A tryptophan on one of the target's helices was the landmark of this site, its broad ring lying between an exposed strand and a cluster of loops. The target was dTDP-4-dehydrorhamnose reductase from Flavobacteriaceae, and the binder was a 64-residue minibinder. All structures and all shifts in binding described here came from calculation, and none was checked by experiment.

Target sequence: MKSVLITGAGGQLGMCLQKIAKNHKQLKLIFKTEADLDITSKSAVEETFAHYQPDYCINCAAYTNVEEAENAKEKAFKINEKAVENIANACIQQKSVLIHISTDYVFNGDSDKPYKETDLPNPINIYGASKLAGEKVVQEKLERYFIFRTAWLYSEFGHNFFNTMLKKAEEKDVVLKITTAQKGTPTNANDLASAILETIDSGSKKYGLYHFSNAGEATWYSFAKEIFSNAKKLDKVNLIASNAYKTKAKRPVNSVLSKEKIKKNLNIAIIDWQESLKSLQQN

Starting binder: MKRDEYLRKGRDKGFKIYERKEYYELLKDDGWDLPYQLFAYFDENNELEKVKIYVEFVPKWSYL

Modelled complex:
Amino acid sequence: MKSVLITGAGGQLGMCLQKIAKNHKQLKLIFKTEADLDITSKSAVEETFAHYQPDYCINCAAYTNVEEAENAKEKAFKINEKAVENIANACIQQKSVLIHISTDYVFNGDSDKPYKETDLPNPINIYGASKLAGEKVVQEKLERYFIFRTAWLYSEFGHNFFNTMLKKAEEKDVVLKITTAQKGTPTNANDLASAILETIDSGSKKYGLYHFSNAGEATWYSFAKEIFSNAKKLDKVNLIASNAYKTKAKRPVNSVLSKEKIKKNLNIAIIDWQESLKSLQQN
Amino acid sequence: MKRDEYLRKGRDKGFKIYERKEYYELLKDDGWDLPYQLFAYFDENNELEKVKIYVEFVPKWSYL
Repeated sequence: MKSVLITGAGGQLGMCLQKIAKNHKQLKLIFKTEADLDITSKSAVEETFAHYQPDYCINCAAYTNVEEAENAKEKAFKINEKAVENIANACIQQKSVLIHISTDYVFNGDSDKPYKETDLPNPINIYGASKLAGEKVVQEKLERYFIFRTAWLYSEFGHNFFNTMLKKAEEKDVVLKITTAQKGTPTNANDLASAILETIDSGSKKYGLYHFSNAGEATWYSFAKEIFSNAKKLDKVNLIASNAYKTKAKRPVNSVLSKEKIKKNLNIAIIDWQESLKSLQQN
Repeated sequence: MKRDEYLRKGRDKGFKIYERKEYYELLKDDGWDLPYQLFAYFDENNELEKVKIYVEFVPKWSYL
């Protein structure tokens, strides 16, 4: 029985992993929230790895406030780089395989094609830079790892765009202004959770960097429109496009990821984003 | 409601208030993805006539 230590278990992806754990009873999943395990504590990470001696670690913990990272560079790098070093070192000591979650924000967005894993990263905000630094720590220290770069995660758990839009569908006399300025792919975190556990279950040794998202592309506006359409609320919400918002952090105009490597190397099926969204909203 | 009372309540709730040509604009960033923008219109007697409420999505988080 393979043991799997999961950090950041209280977050969106961690909650998705907890939900699907019953479908992977051959795995011993050990869930640690931020309250259970502070990954910025080198000693706490070492002690946890020594105690559980996991075969795998899934690192779901991250600093994810893209906007505030512009004013909190030290905190972003402490969590997204230095804490990742703590985990990588513990993986060396216990001979664990690391599965680390990264971001489409490692790209600057200037491409008009989906980004491949071989495309050179060039982050344009502090959050993206801090996540890229964490990737480099993993790649430099470990031979046995999987890095999954993902995009626009949502699920039924926690604070995300999906739950925010559903909540706003209940408000009357409010106009929702949603941008069309960015193109990306809404990604159901339940599908990412499944892809991660399938990779572990398969025993794959095709270590390396992978892009994972659902298939297709959207803007935040078209994503909202689809959510409301599936909820039969589109005619009840006053939704308009607006590209005039001002942010500190720059965001890539295009962050659509190519999934060809993960399909070929790991035999992971890629679901159309609209199909995955509809399936989630019908449950 | 009278203009001064409405604007005072807005300030008490954390809105920043800007006088515009035909209305008052009230802005509040709630620290999440959804800043509020209100346009408050007052008649010749400084009574509240209508309010337009906008909630703008600002992609502040990566949602990982």

In the starting model, the binder's fourth strand, Ile53 to Phe57, paired with the target backbone at Val175 and Lys177, placing Phe57 against that tryptophan, Trp220. The binder's third strand met the target helix carrying Lys168, and its C-terminal loop ran among the target's loops. Each variant was compared with its parent, the best design up to that point.

## K60Y

The K60Y variant was predicted to bind worse and was dropped. In the binder's terminal loop, Lys60 had formed backbone hydrogen bonds with target Val66 and Glu67 while lying against the glutamate. The variant could not be placed reliably, so its contacts were unknown, but losing a positive charge beside an acid was a plausible cost.

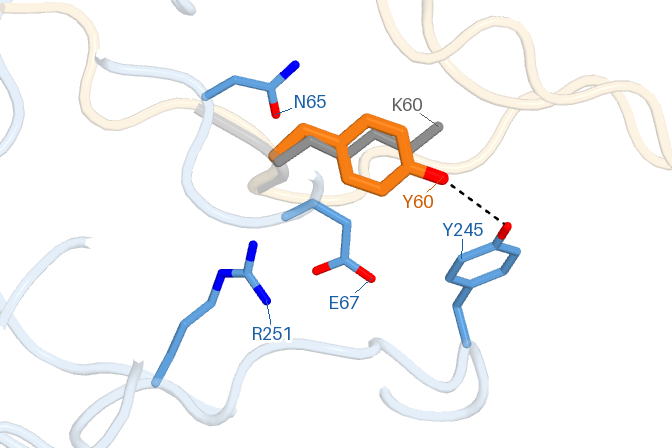
K60Y is shown with the old side chain in gray, the new one in orange, and target Asn65, Glu67, Tyr245 and Arg251 in blue. Dashes in these pictures mark polar contacts in a single prediction; some don't hold up in repeat predictions, and the text doesn't count them.

## Y63T

Computed binding fell steeply with Y63T, and the parent was retained. Near the binder's C terminus, Tyr63 had rested against target His159, Asn160, Phe161 and Trp220, its backbone hydrogen-bonded to Gln12. No trustworthy binding geometry emerged for the variant. Threonine was probably too small to replace a ring in such aromatic surroundings.

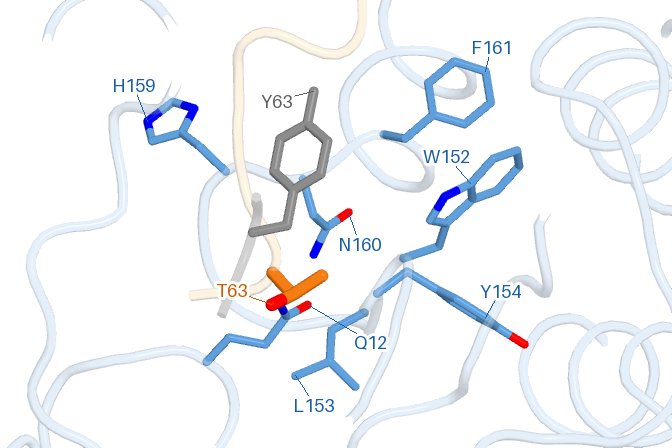
Y63T is overlaid on the parent's pose, with target residues including Gln12, His159, Asn160 and Phe161.

## I53V

I53V left predicted binding about where it was and was not adopted. At this position on the binder's fourth strand, both residues touched target Val174 and made the backbone hydrogen bond to Val175. Isoleucine's extra carbon apparently added little.

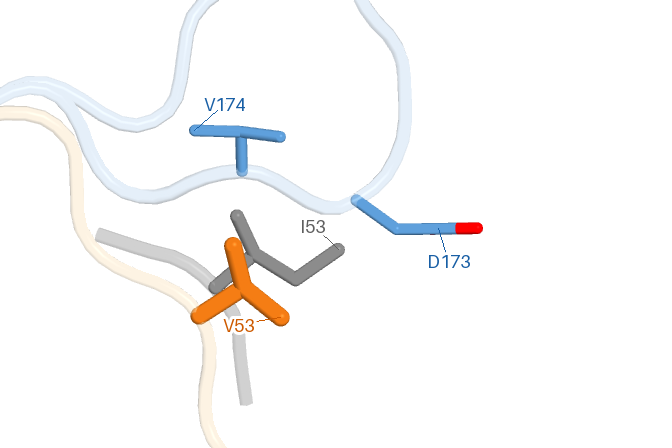
I53V is shown beside target Asp173 and Val174.

## L64R

The calculation disfavored L64R, so leucine stayed. Leu64, the binder's last residue, had made a hydrophobic contact with target Leu153. The variant's placement was uncertain, leaving only the inference that a long, charged side chain suited this nonpolar spot poorly.

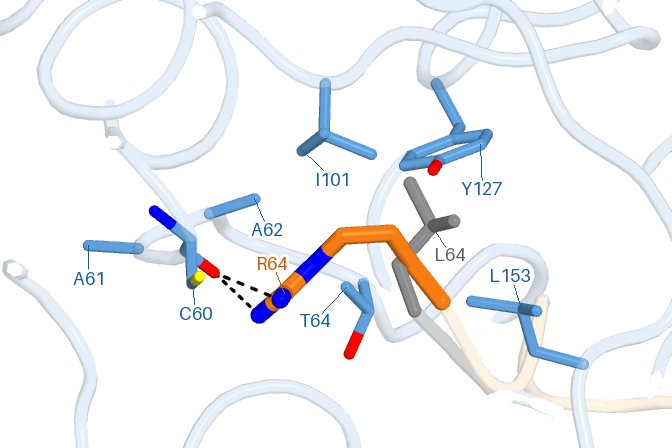
L64R is shown among target residues including Thr64, Ile101, Tyr127 and Leu153.

## V55A+S62D

V55A+S62D was predicted to bind better and became the parent. On the binder's fourth strand, Ala55 gave up valine's contacts with target Val174 and Leu176 but preserved the backbone pairing. In the terminal loop, Asp62 kept serine's hydrogen bonds to target Thr64 and Tyr127, added one to Thr103 and touched Tyr105, although it sat near the like charge of Asp104. Elsewhere, binder Glu56 gained a hydrogen bond to target Ser242, and binder Leu64 reached target Thr64.

The richer polar network around Asp62 offered a tempting explanation, but neither substitution was tested alone, so neither could take the credit.

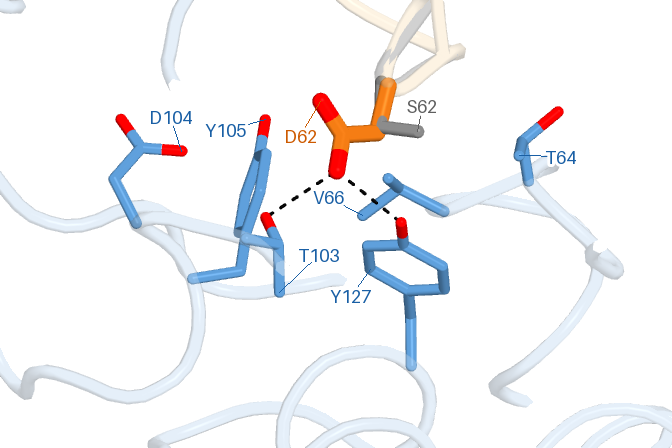
S62D is shown with target Thr64, Val66, Thr103, Asp104, Tyr105 and Tyr127.

## D12E

D12E made no appreciable difference in silico and was not carried forward. The position lay on the binder's first helix, where neither acid made lasting contact with the target.

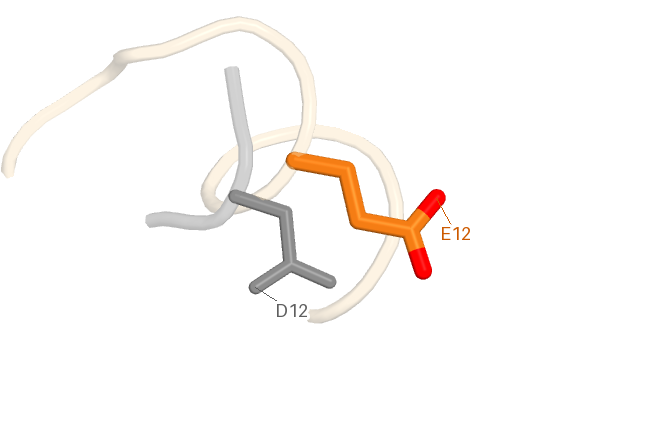
D12E is shown with no target residue near enough to draw.

## D62I

D62I was predicted to diminish binding, and aspartate remained. Binder Ile62 held on to target Thr64 through its backbone and lay against Val66, Tyr105 and Tyr127, but the hydrogen bonds to Thr103 and Tyr127 disappeared. Binder Tyr63 also lost target Phe161 and Trp220, and binder Leu34 lost target Met165. New contacts from binder Leu64 to target Gln12, Cys60 and Ile101 evidently did not compensate. The hydroxyl-lined pocket seemed to prefer a hydrogen-bonding partner to hydrophobic bulk.

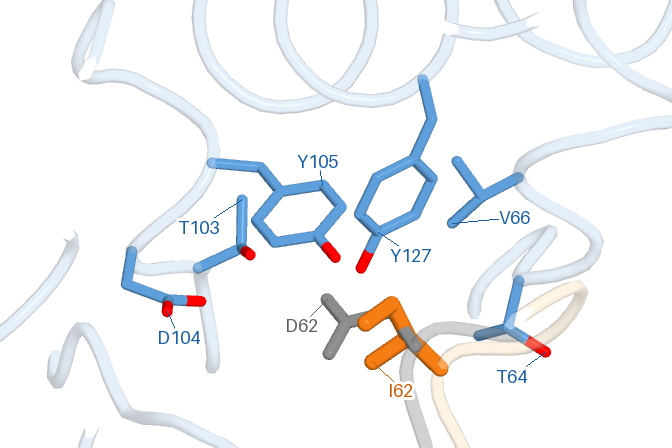
D62I is shown among target residues including Thr103, Asp104, Tyr105 and Tyr127.

## Y63H

With Y63H, computed binding held roughly level, and the parent was kept. Binder His63 retained the contacts with target Gln12, His159 and Asn160. It no longer reached Phe161 or Trp220, but it formed a hydrogen bond to the backbone of His159. Binder Asp62 also gained a hydrogen bond to target Thr64, while binder Glu56 lost its bond to target Ser242. The new polar contacts may have offset the smaller ring's reduced packing.

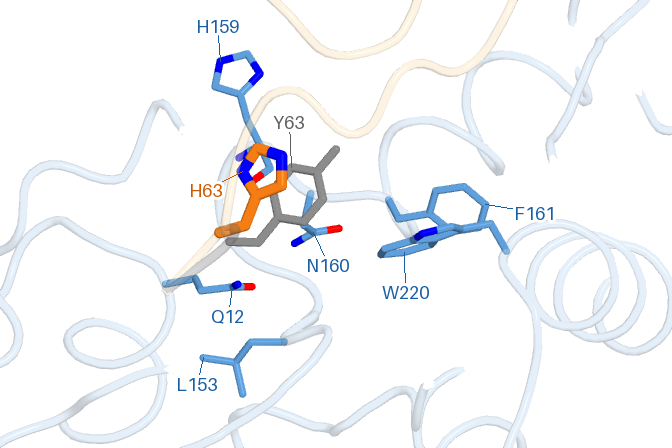
Y63H is shown with target Gln12, Leu153, His159, Asn160, Phe161 and Trp220.

## Y63F

Y63F underperformed the parent in silico and was set aside. Binder Phe63 made the same contacts as tyrosine, so these did not explain the drop. Taken with the threonine and histidine variants, the result suggested that this position preferred an aromatic ring that also carried a polar group.

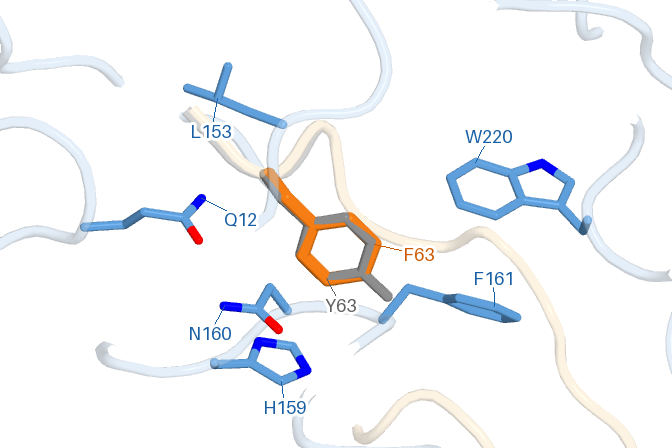
Y63F is shown among target residues including His159, Asn160, Phe161 and Trp220.

## L34T

The calculation favored L34T, which was carried forward. On the binder's third strand, Leu34 had leaned on Thr164, Met165 and Lys168 of the target helix. Thr34 touched only Lys168, but also hydrogen-bonded to it. Meanwhile binder Asp33 settled against target His159, and binder Tyr63 lost contact with target Trp220. A hydroxyl able to engage the lysine may have been worth more than leucine's wider nonpolar contact.

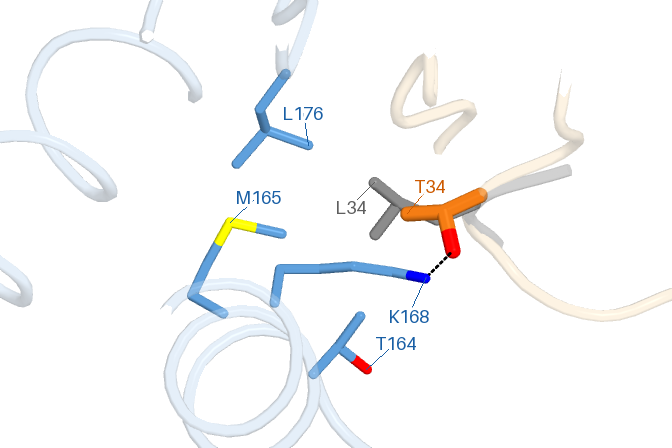
L34T is shown with target Thr164, Met165, Lys168 and Leu176.

## K60R

K60R was predicted to boost binding and gave the next parent. Binder Arg60 reproduced lysine's backbone bonds to target Val66 and Glu67 and its packing against Glu67. The only new contact was between binder Asp33 and target Thr164, so the local contacts left the gain unexplained. Arginine's broad, positively charged guanidinium group may have complemented the glutamate better, a reading consistent with the predicted loss for uncharged tyrosine.

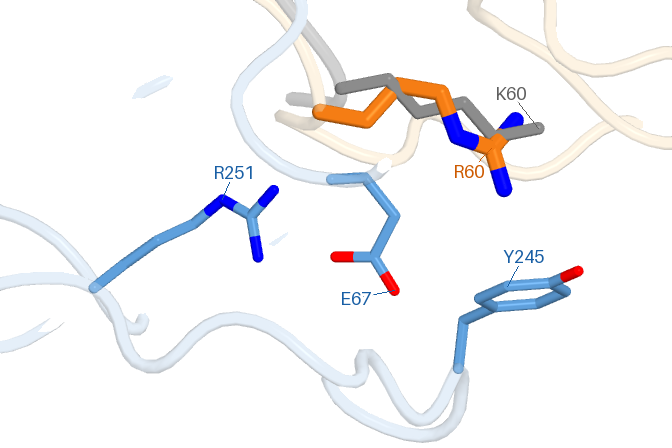
K60R is shown with target Glu67, Tyr245 and Arg251.

## I53V+P59E

I53V+P59E was predicted to bind far worse, and both substitutions were discarded. Binder Val53 again kept isoleucine's contacts. In the terminal loop, Pro59 had nestled against target Thr179, Trp220 and Arg251. Glu59 kept Trp220 and the backbone bond to Arg251, and hydrogen-bonded to target Tyr105, but lost the other packing. Binder Arg60 gained a hydrogen bond to target Tyr245, whereas binder Asp33 and Glu56 lost their links to target Thr164 and Ser242, respectively.

Because I53V alone had been neutral, albeit in an earlier parent, P59E was the likelier cause. Proline restricts the backbone and may have held the loop in a shape that fitted the site.

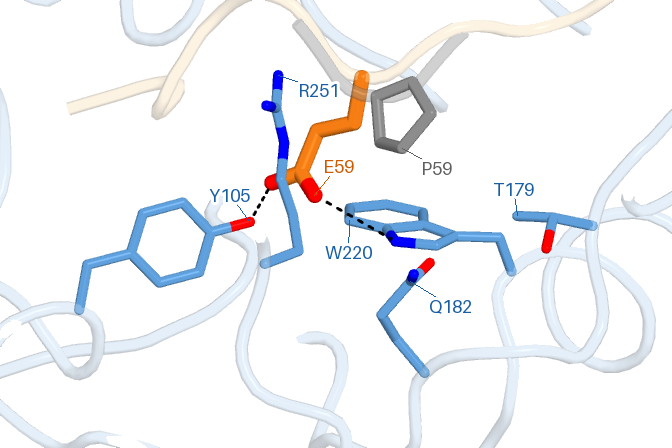
P59E is shown with target Tyr105, Thr179, Gln182, Trp220 and Arg251.

## P35E

Computed binding went up with P35E, and this variant became the parent. On the binder's third strand, Pro35 had touched target Tyr245, whereas Glu35 had no persistent partner on the target. Binder Pro59 picked up Tyr245 and let go of target Trp220. Binder Asp29 lost its hydrogen bond to Tyr245, and binder Glu56 lost its salt bridge to target Lys177.

These changes did not account for the gain. Proline lacks a backbone amide hydrogen and fits strands poorly, so replacing it may have helped the binder's own sheet.

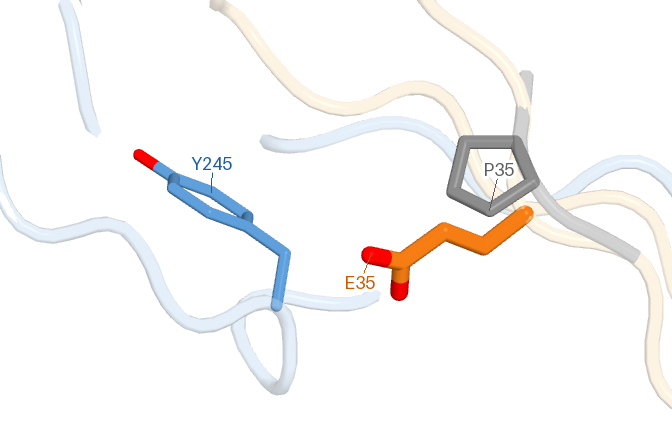
P35E is shown with target Tyr245.

## Y36F

Y36F was disfavored by the calculation, and tyrosine was kept. From the binder's third strand, Tyr36 had hydrogen-bonded to target Lys168 and Glu171 and rested against the latter. Phe36 only grazed the two. Since the side chains differ by just a hydroxyl, the lost hydrogen bonds were the probable cause.

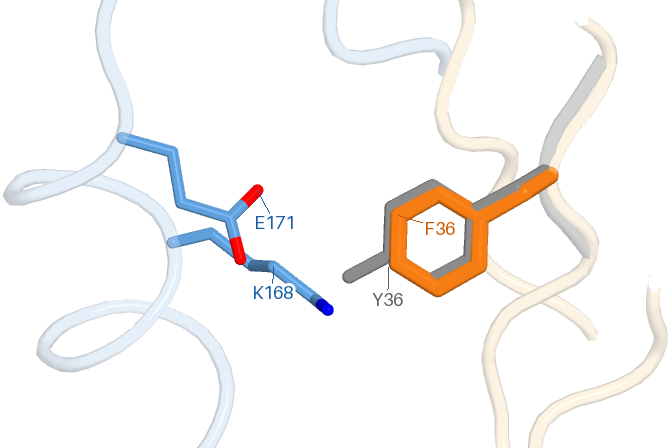
Y36F is shown with target Lys168 and Glu171.

## The resulting design

The best design was the P35E variant, carrying L34T+P35E+V55A+K60R+S62D. It was predicted to bind far better than the starting binder, and its interface was modelled with confidence.

Final binder: MKRDEYLRKGRDKGFKIYERKEYYELLKDDGWDTEYQLFAYFDENNELEKVKIYAEFVPRWDYL

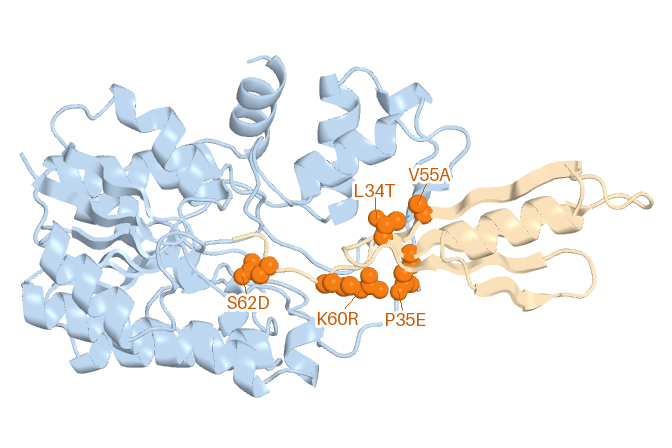
The final complex is shown with the target in pale blue, the binder in pale orange, and the side chains that differ from the start as orange spheres.

## What the target wanted

The predictions favored a binder that paired residues 53 to 57 with the target's strand and set its terminal loop into the adjoining site. Along that binder strand, isoleucine or valine served at 53, and alanine was compatible at 55, though tested only together with Asp62. Phe57 lay against target Phe161, Ile178 and Trp220, but was never varied.

In the binder's loop, the calculations preferred proline at 59 and a positive charge at 60, with arginine ahead of lysine beside target Glu67. They favored a hydrogen-bond acceptor such as aspartate at 62, facing target Thr103 and Tyr127, and a polar aromatic, tyrosine or histidine, at 63. On the binder's third strand, they favored hydroxyls at 34 and 36 to meet target Lys168, the latter also reaching Glu171, and glutamate over proline at 35.

The largest predicted losses came with threonine at binder position 63 and with the variant carrying glutamate at 59. The predictions also argued against tyrosine at 60, isoleucine at 62, arginine in place of Leu64, and removing the hydroxyl from either Tyr36 or Tyr63.